Student: The target is bacterial 2-aminomuconate deaminase: MTEAVHAAAAPAPVGRYPHARRAGGLLFLSGIGPRDPATDTVPGNVLDAEGRVIARDIAAQTRAVLANVRTVLQASGARWEDLVDVTVYLTDMADFAAYNAVWAEHFPDPAAAPCRTTLGIDALPTPIAIEMKCVATIGRHPTPLSRPAGEGGTIGGADGGVRATDADAPASMKE

The starting minibinder is: SYEEELKKLAKLYEKAVEILPKKDVKMFYNAVKQLLNMPLPDDSKENIAKHLIKYFEKKIEEEKAKR

Co-folded model of the target and the binder:
């Protein structure tokens, strides 16, 4: 059977799809961008009055993507080391070295890192410079030590923030 | 360093005031304000400052070429 995963602490999808889908001992994550779910902004972007990006830091965006990947993995009952395959999409291959340096910080042991493909592409659906498509292994069903209802679970009781069910989507930048 | 790039931005802003249209000068000012207020480490802010320098240098060059 397959099962959709919804990750309340990850950025909301921009279309009709789940954050991940479990199938056959594998977890397939939807494409994950660098949007910060708490502020609904992309870290490190400088915008003009029309909301267009005029400067950015690809390292900040890469860190934000990887943080969102961790959030979806946690919501799915998977661990970081369960990642097996990652496809990385960059809108500008000049960003490769800086993104790759952040990657090395998060996967310092190449023998433990997931398989990786990095591609240069023309554009992404939102004004971002990087997105990742990930696959992970997942063991049996996630049944952490009888995960008592209401307890933050052994995986790490969530972030410390307010727990309203999720969403905060402040929105825009203003002066 | 981030501080060195900020000094470059300040010098470039003086040039921009003399060359760029007022809307672009305002955009430059607001871009630096966004950078200064970002809650990011200095190495990230240095990279953004370098991007802003290249962006506004190109704007200035384009404006000069309109003659």
């Amino acid at each position: 059977m397959t099962e959709a995963v919804h990750a309340a602490a990850a950025p909301a999808p921009v279309g009709r799809y789940p954050h991940a889908r479990r199938a056959g001992g594998l977890l397939f994550l939807s494409g994950i961008g660098p949007r910060d779910p708490a502020t609904d902004t992309v870290p490190g972007n400088v915008l003009d009055a029309e909301g267009r990006v005029i400067a950015r830091d690809i390292a900040a965006q890469t860190r934000a993507v990887l943080a969102n990947v961790r959030t979806v993995l946690q919501a799915s009952g998977a661990r970081w080391e369960d990642l097996v395959d990652v496809t990385v999409y960059l809108t500008d291959m000049a960003d490769f070295a800086a993104y790759n340096a952040v990657w090395a910080e998060h996967f310092p042991d190449p023998a433990a890192a997931p398989c990786r493909t990095t591609l240069g592409i023309d554009a992404l659906p939102t004004p971002i410079a990087i997105e990742m498509k990930c696959v992970a292994t997942i063991g049996r069903h996630p049944t952490p030590l009888s995960r008592p209802a209401g307890e933050g679970g052994t995986i790490g009781g969530a972030d410390g923030g307010v727990r309203a069910t999720d969403a905060d989507a402040p929105a825009s930048m203003k002066e | 360093s981030y501080e060195e790039e900020l000094k470059k931005l300040a010098k470039l802003y003086e040039k921009a005031v003399e060359i760029l249209p007022k809307k672009d000068v305002k955009m430059f000012y607001n871009a630096v304000k966004q950078l200064l207020n970002m809650p990011l480490p200095d190495d990230s802010k240095e990279n953004i400052a370098k991007h802003l320098i290249k962006y506004f240098e190109k704007k200035i060059e384009e404006e000069k070429a309109k003659r």

Tutor: All structures and outcomes here are a model's predictions, unverified by measurement.

Student: Does the Q34I variant bind the target less well than the starting design?

Tutor: Yes, it is predicted to bind far less well. Binder Gln34, in helix 2, rests against target Val46 and hydrogen-bonds to the Leu47 backbone. Isoleucine's side chain cannot make that bond, which may be why no reliable binding pose emerges.

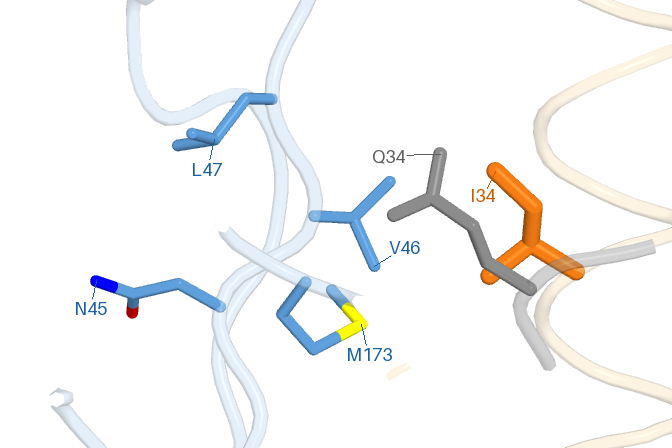
Q34I near target Val46 and Leu47, with the old side chain gray, the new one orange and target residues blue. Throughout, dashed lines are the polar contacts of just the one model drawn; some don't hold up in repeat predictions, and the text doesn't count them.

Student: What do S44R and F56Y together do to binding?

Tutor: They greatly weaken predicted binding, leaving the binder's placement uncertain. In its helix 3, Ser44 hydrogen-bonds to target Asp57, while Phe56 grazes target Ile54. Arginine complements aspartate's charge but may be too long here, though either swap could be responsible.

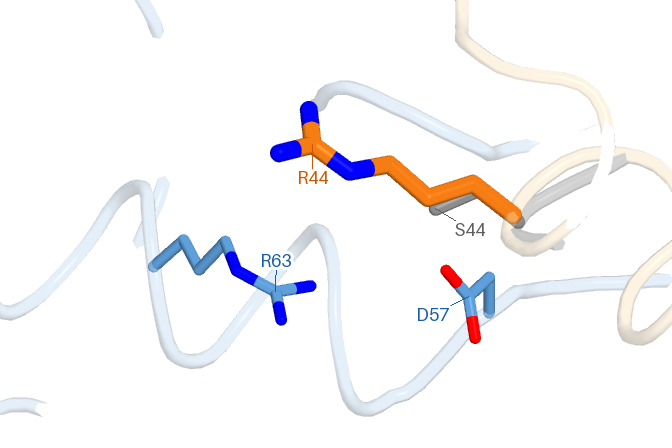
S44R laid onto the earlier pose, beside target Asp57 and Arg63.

Student: If L40N were adopted, would it be worth keeping?

Tutor: No, predicted binding declines. This binder loop position only brushes target Gly44 with either side chain. The pose shifts, but the local contacts don't explain the loss.

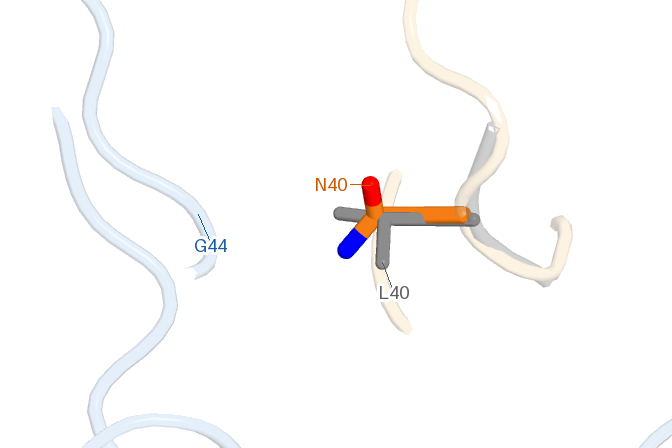
L40N near target Gly44, with the old binder laid onto the new pose.

Student: Would moving to the M38Q variant improve our hit?

Tutor: Yes, it is a predicted improvement, and it carries forward. Met38, in the binder's loop, lies against target Gly44 and Val46. Glutamine still touches Gly44 and hydrogen-bonds to the backbone of Gly44 and Asn45, suggesting that this stretch rewards a polar group able to reach it.

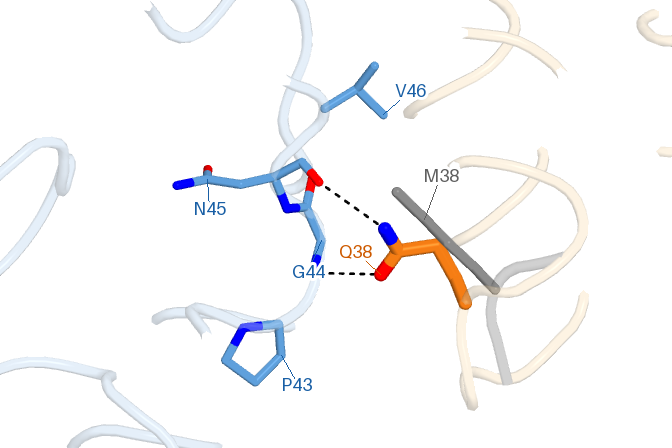
M38Q beside target Gly44, Asn45 and Val46.

Student: Does the variant with L40P and Y55K bind less well than the best design so far?

Tutor: Yes, far less well in the model, with no convincing pose. Before the swaps, binder Leu40 meets target Ala60, and Tyr55 in helix 3 covers target Ile54. Proline may distort the loop, and lysine puts charge beside a hydrophobic residue, but their effects can't be separated.

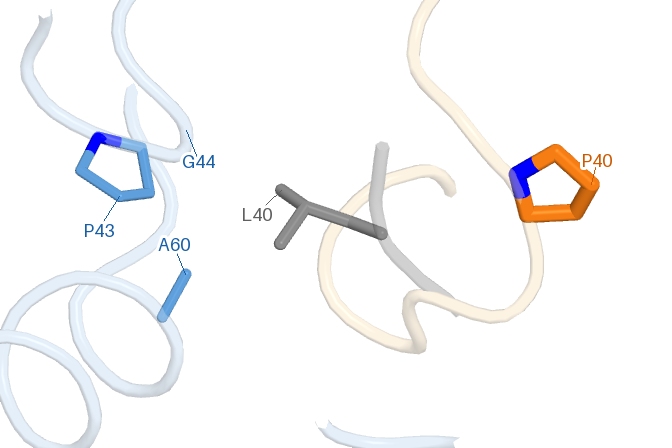
L40P laid onto the earlier pose, near target Gly44 and Ala60.

Student: What does Q34N do to binding?

Tutor: It weakens predicted binding. Binder Asn34 only skims target Asn45 and Val46, without glutamine's bond to the Leu47 backbone. The amide remains, but one carbon less probably leaves it out of reach. Elsewhere, binder Phe56 gains packing with target Ile54, and binder Asn47 loses it with target Asp57.

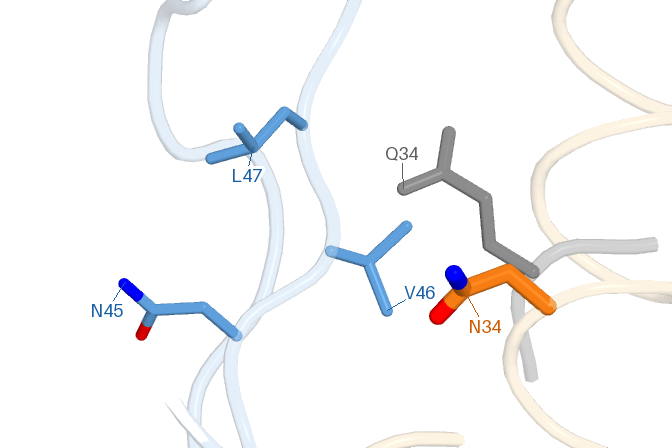
Q34N beside target Asn45, Val46 and Leu47.

Student: Would H51Q be worth keeping?

Tutor: Yes, computed binding improves, so it joins M38Q. In binder helix 3, glutamine retains histidine's contact with target Ala55 and its bond to the Arg56 backbone, but stops packing against Arg56. Binder Phe56 gains packing and Asn47 loses it, just as with Q34N, so the contacts don't clearly explain the gain.

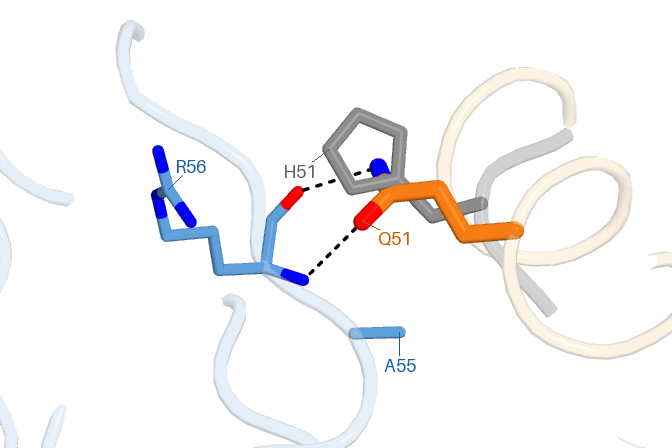
H51Q beside target Ala55 and Arg56.

Student: Would adopting A31E with N47R improve our hit?

Tutor: No, it is a large predicted setback, with no dependable pose. Binder Ala31, in helix 2, lightly touches target Val46 and Ile54, a greasy setting for glutamate. Binder Asn47, in helix 3, grazes target Arg56 and Asp57, and Arg56 might repel another arginine. Either swap could do the damage.

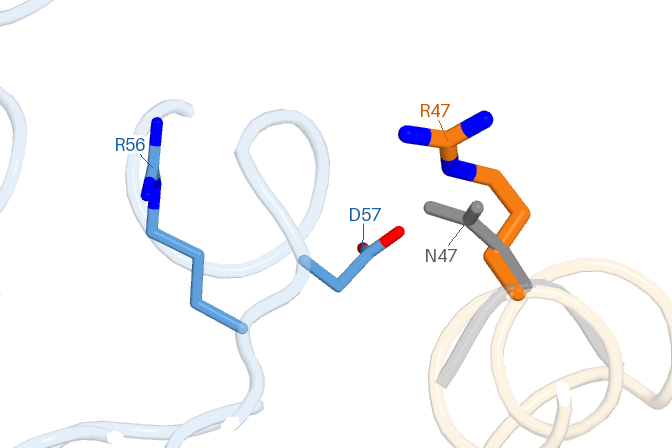
N47R laid onto the earlier pose, beside target Arg56 and Asp57.

Student: Does the variant with K45L and Q51L bind less well than the best design so far?

Tutor: No, it is predicted to bind better, and both helix 3 swaps are kept. Binder Leu51 stays against target Ala55, a suitable nonpolar partner, while giving up the Arg56 backbone bond. Binder position 45 has no lasting target contact before or after. The pose shifts, and binder Gln38 loses its packing against target Gly44. Neither swap can take sole credit.

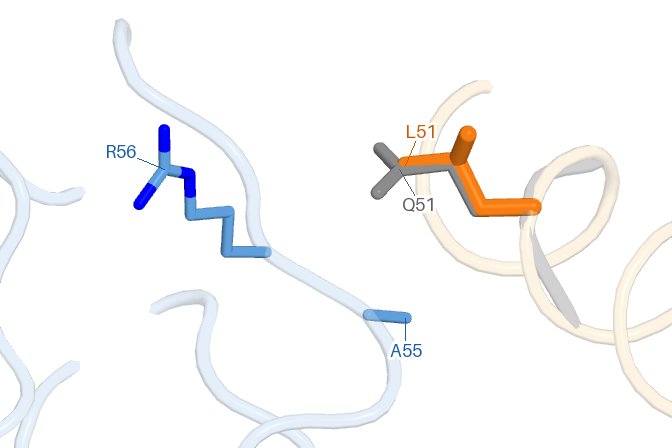
Q51L near target Ala55 and Arg56, with the old binder laid onto the new pose.

Student: What does V17S do to binding?

Tutor: Nothing notable; predicted binding holds steady. Binder Val17, in helix 1, touches target Ala171, whereas serine has no persistent partner. That contact seems dispensable, but with no gain, valine stays.

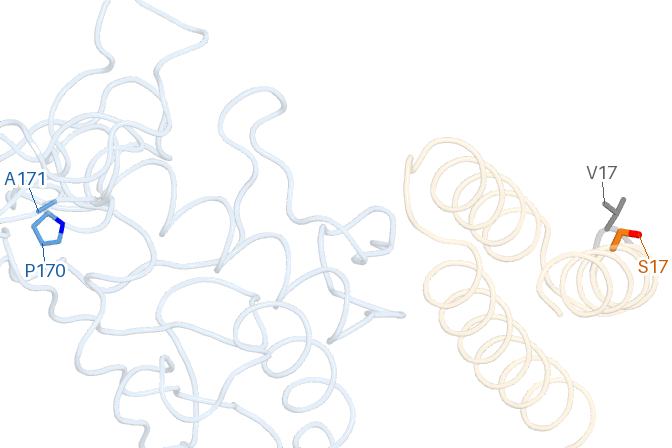
V17S near target Pro170 and Ala171.

Student: If Q38T were adopted, would it be worth keeping?

Tutor: No, modelled binding declines sharply, and no trustworthy pose remains. Threonine is polar but short and branched, so it probably cannot reproduce binder Gln38's bonds to the target backbone at Gly44 and Asn45.

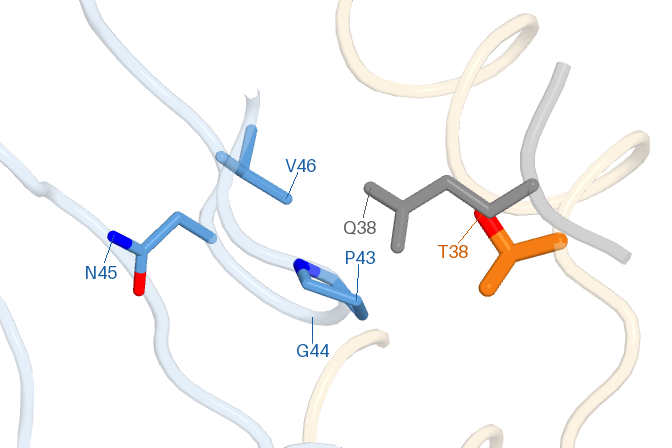
Q38T beside target Gly44 and Asn45.

Student: Would switching to the variant with Y29L and S44N improve our hit?

Tutor: No, the model predicts a large setback. Binder Tyr29, in helix 2, lies against target Ala169 and Pro170, and leucine loses both. Binder Asn44 keeps serine's bond to target Asp57 and adds packing there. The pose shifts, binder Asn47 loses its bond to Asp57, and binder Gln38 regains packing with target Gly44. Losing the ring may matter, but so may the rearrangement.

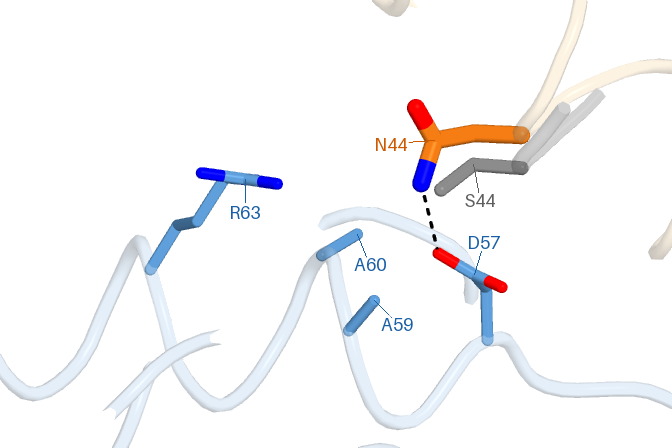
S44N near target Asp57, Ala60 and Arg63.

Student: Does the K26V variant bind less well than the best design so far?

Tutor: No, it is expected to bind about as well, and lysine stays. Binder Lys26, in helix 2, contacts target Asp166 and Ala167, while valine makes no regular contact. Despite the opposite charges, the lysine and aspartate pairing apparently adds little.

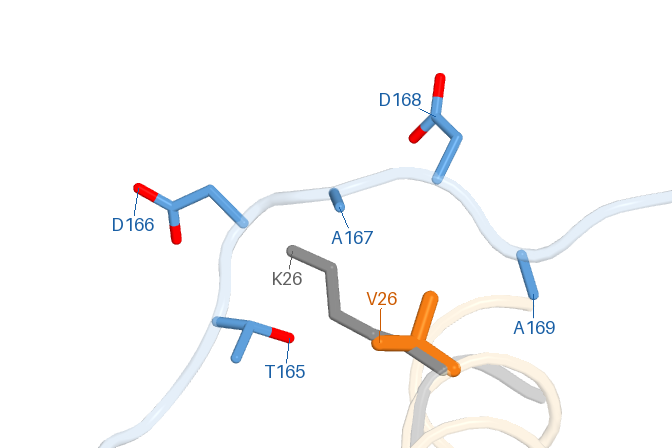
K26V near target Asp166 and Ala167.

Student: What does Q38N do to binding?

Tutor: It greatly weakens predicted binding, and the binder finds no clear placement. Asparagine has the amide that binder Gln38 offers target Gly44 and Asn45, but on a shorter arm. Since the longer methionine supports a pose and threonine doesn't, reach seems to come first, with hydrogen bonding a further benefit.

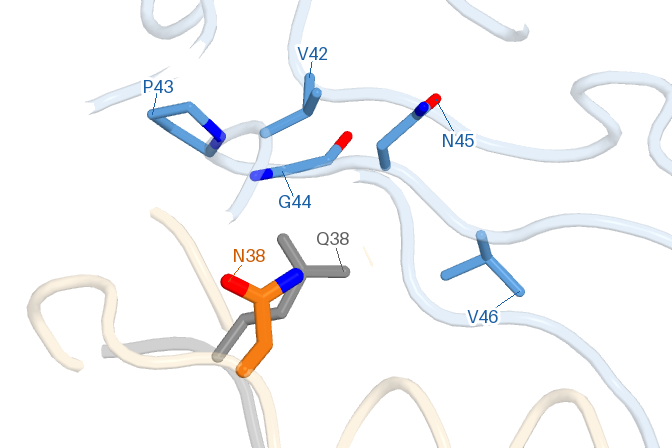
Q38N beside target Gly44 and Asn45.

Student: Would V32A with L40V be worth keeping?

Tutor: No, computed binding falls steeply, without a credible pose. Binder Val32, in helix 2, meets target Met173, and Leu40 in the loop meets target Ala60. Both swaps shrink hydrophobic side chains and may leave gaps, though their shares of the loss are unknown.

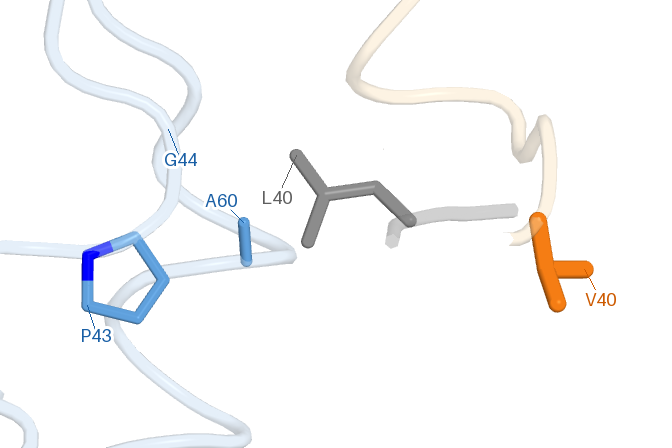
L40V laid onto the earlier pose, near target Gly44 and Ala60.

Student: Would taking the V32R variant improve our hit?

Tutor: No, it is a large predicted setback, and the pose becomes unreliable. Binder Val32 gives target Met173 a compact, nonpolar partner, and a long, charged arginine probably fits that space poorly.

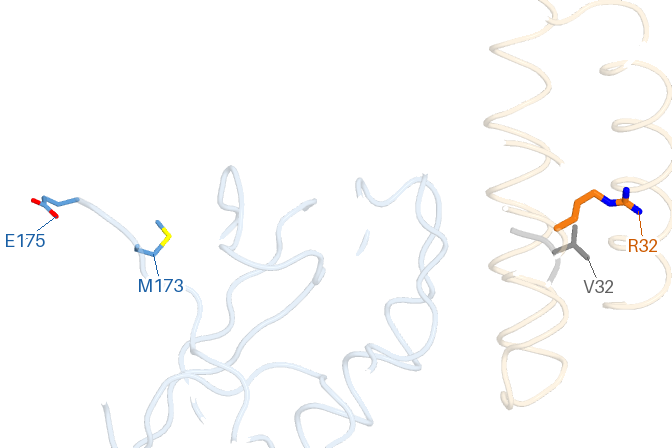
V32R near target Met173 and Glu175.

Student: Which design is best overall?

Tutor: The one carrying M38Q, K45L and H51L, the last reached by way of glutamine. It is predicted to bind far better than the start, with a confidently modelled interface: SYEEELKKLAKLYEKAVEILPKKDVKMFYNAVKQLLNQPLPDDSLENIAKLLIKYFEKKIEEEKAKR

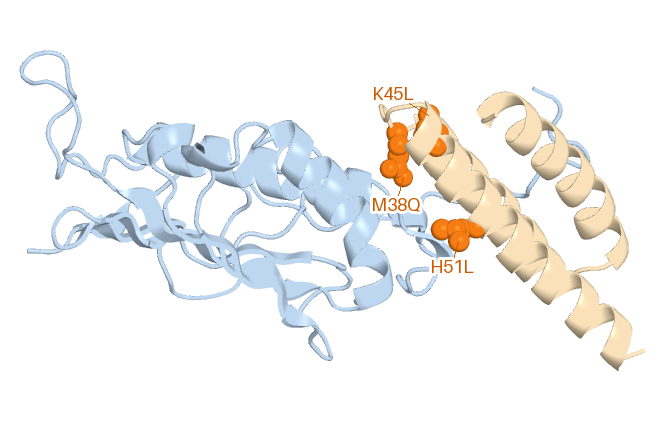
The final complex, with the target pale blue, the binder pale orange and side chains that differ from the start as orange spheres.

Student: What does this target want from a binder?

Tutor: The predictions favor glutamine at binder positions 34 and 38, long enough to hydrogen-bond to the target backbone at Gly44, Asn45 and Leu47. They also favor hydrophobic cover for target Val46, Ile54 and Ala55, supplied by binder Leu51, Leu52, Tyr55 and Phe56, although no variant isolates these, and Leu51's gain comes together with Leu45.

Around that core, the favored design offers target Asp57 the small polar Ser44 and Asn47, plus packing from Ile48. Binder Leu40 meets target Ala60, while binder Tyr13, Tyr29 and Val32 lie along the target stretch from Ala169 to Met173. The contacts of binder Val17 and Lys26 each appear optional.

The predictions argue against shorter side chains at binder positions 34 and 38, asparagine at 40 and arginine at 32. More tentatively, since the evidence comes from paired swaps, they discourage new charges at 31, 44, 47 and 55, and removing the ring at 29.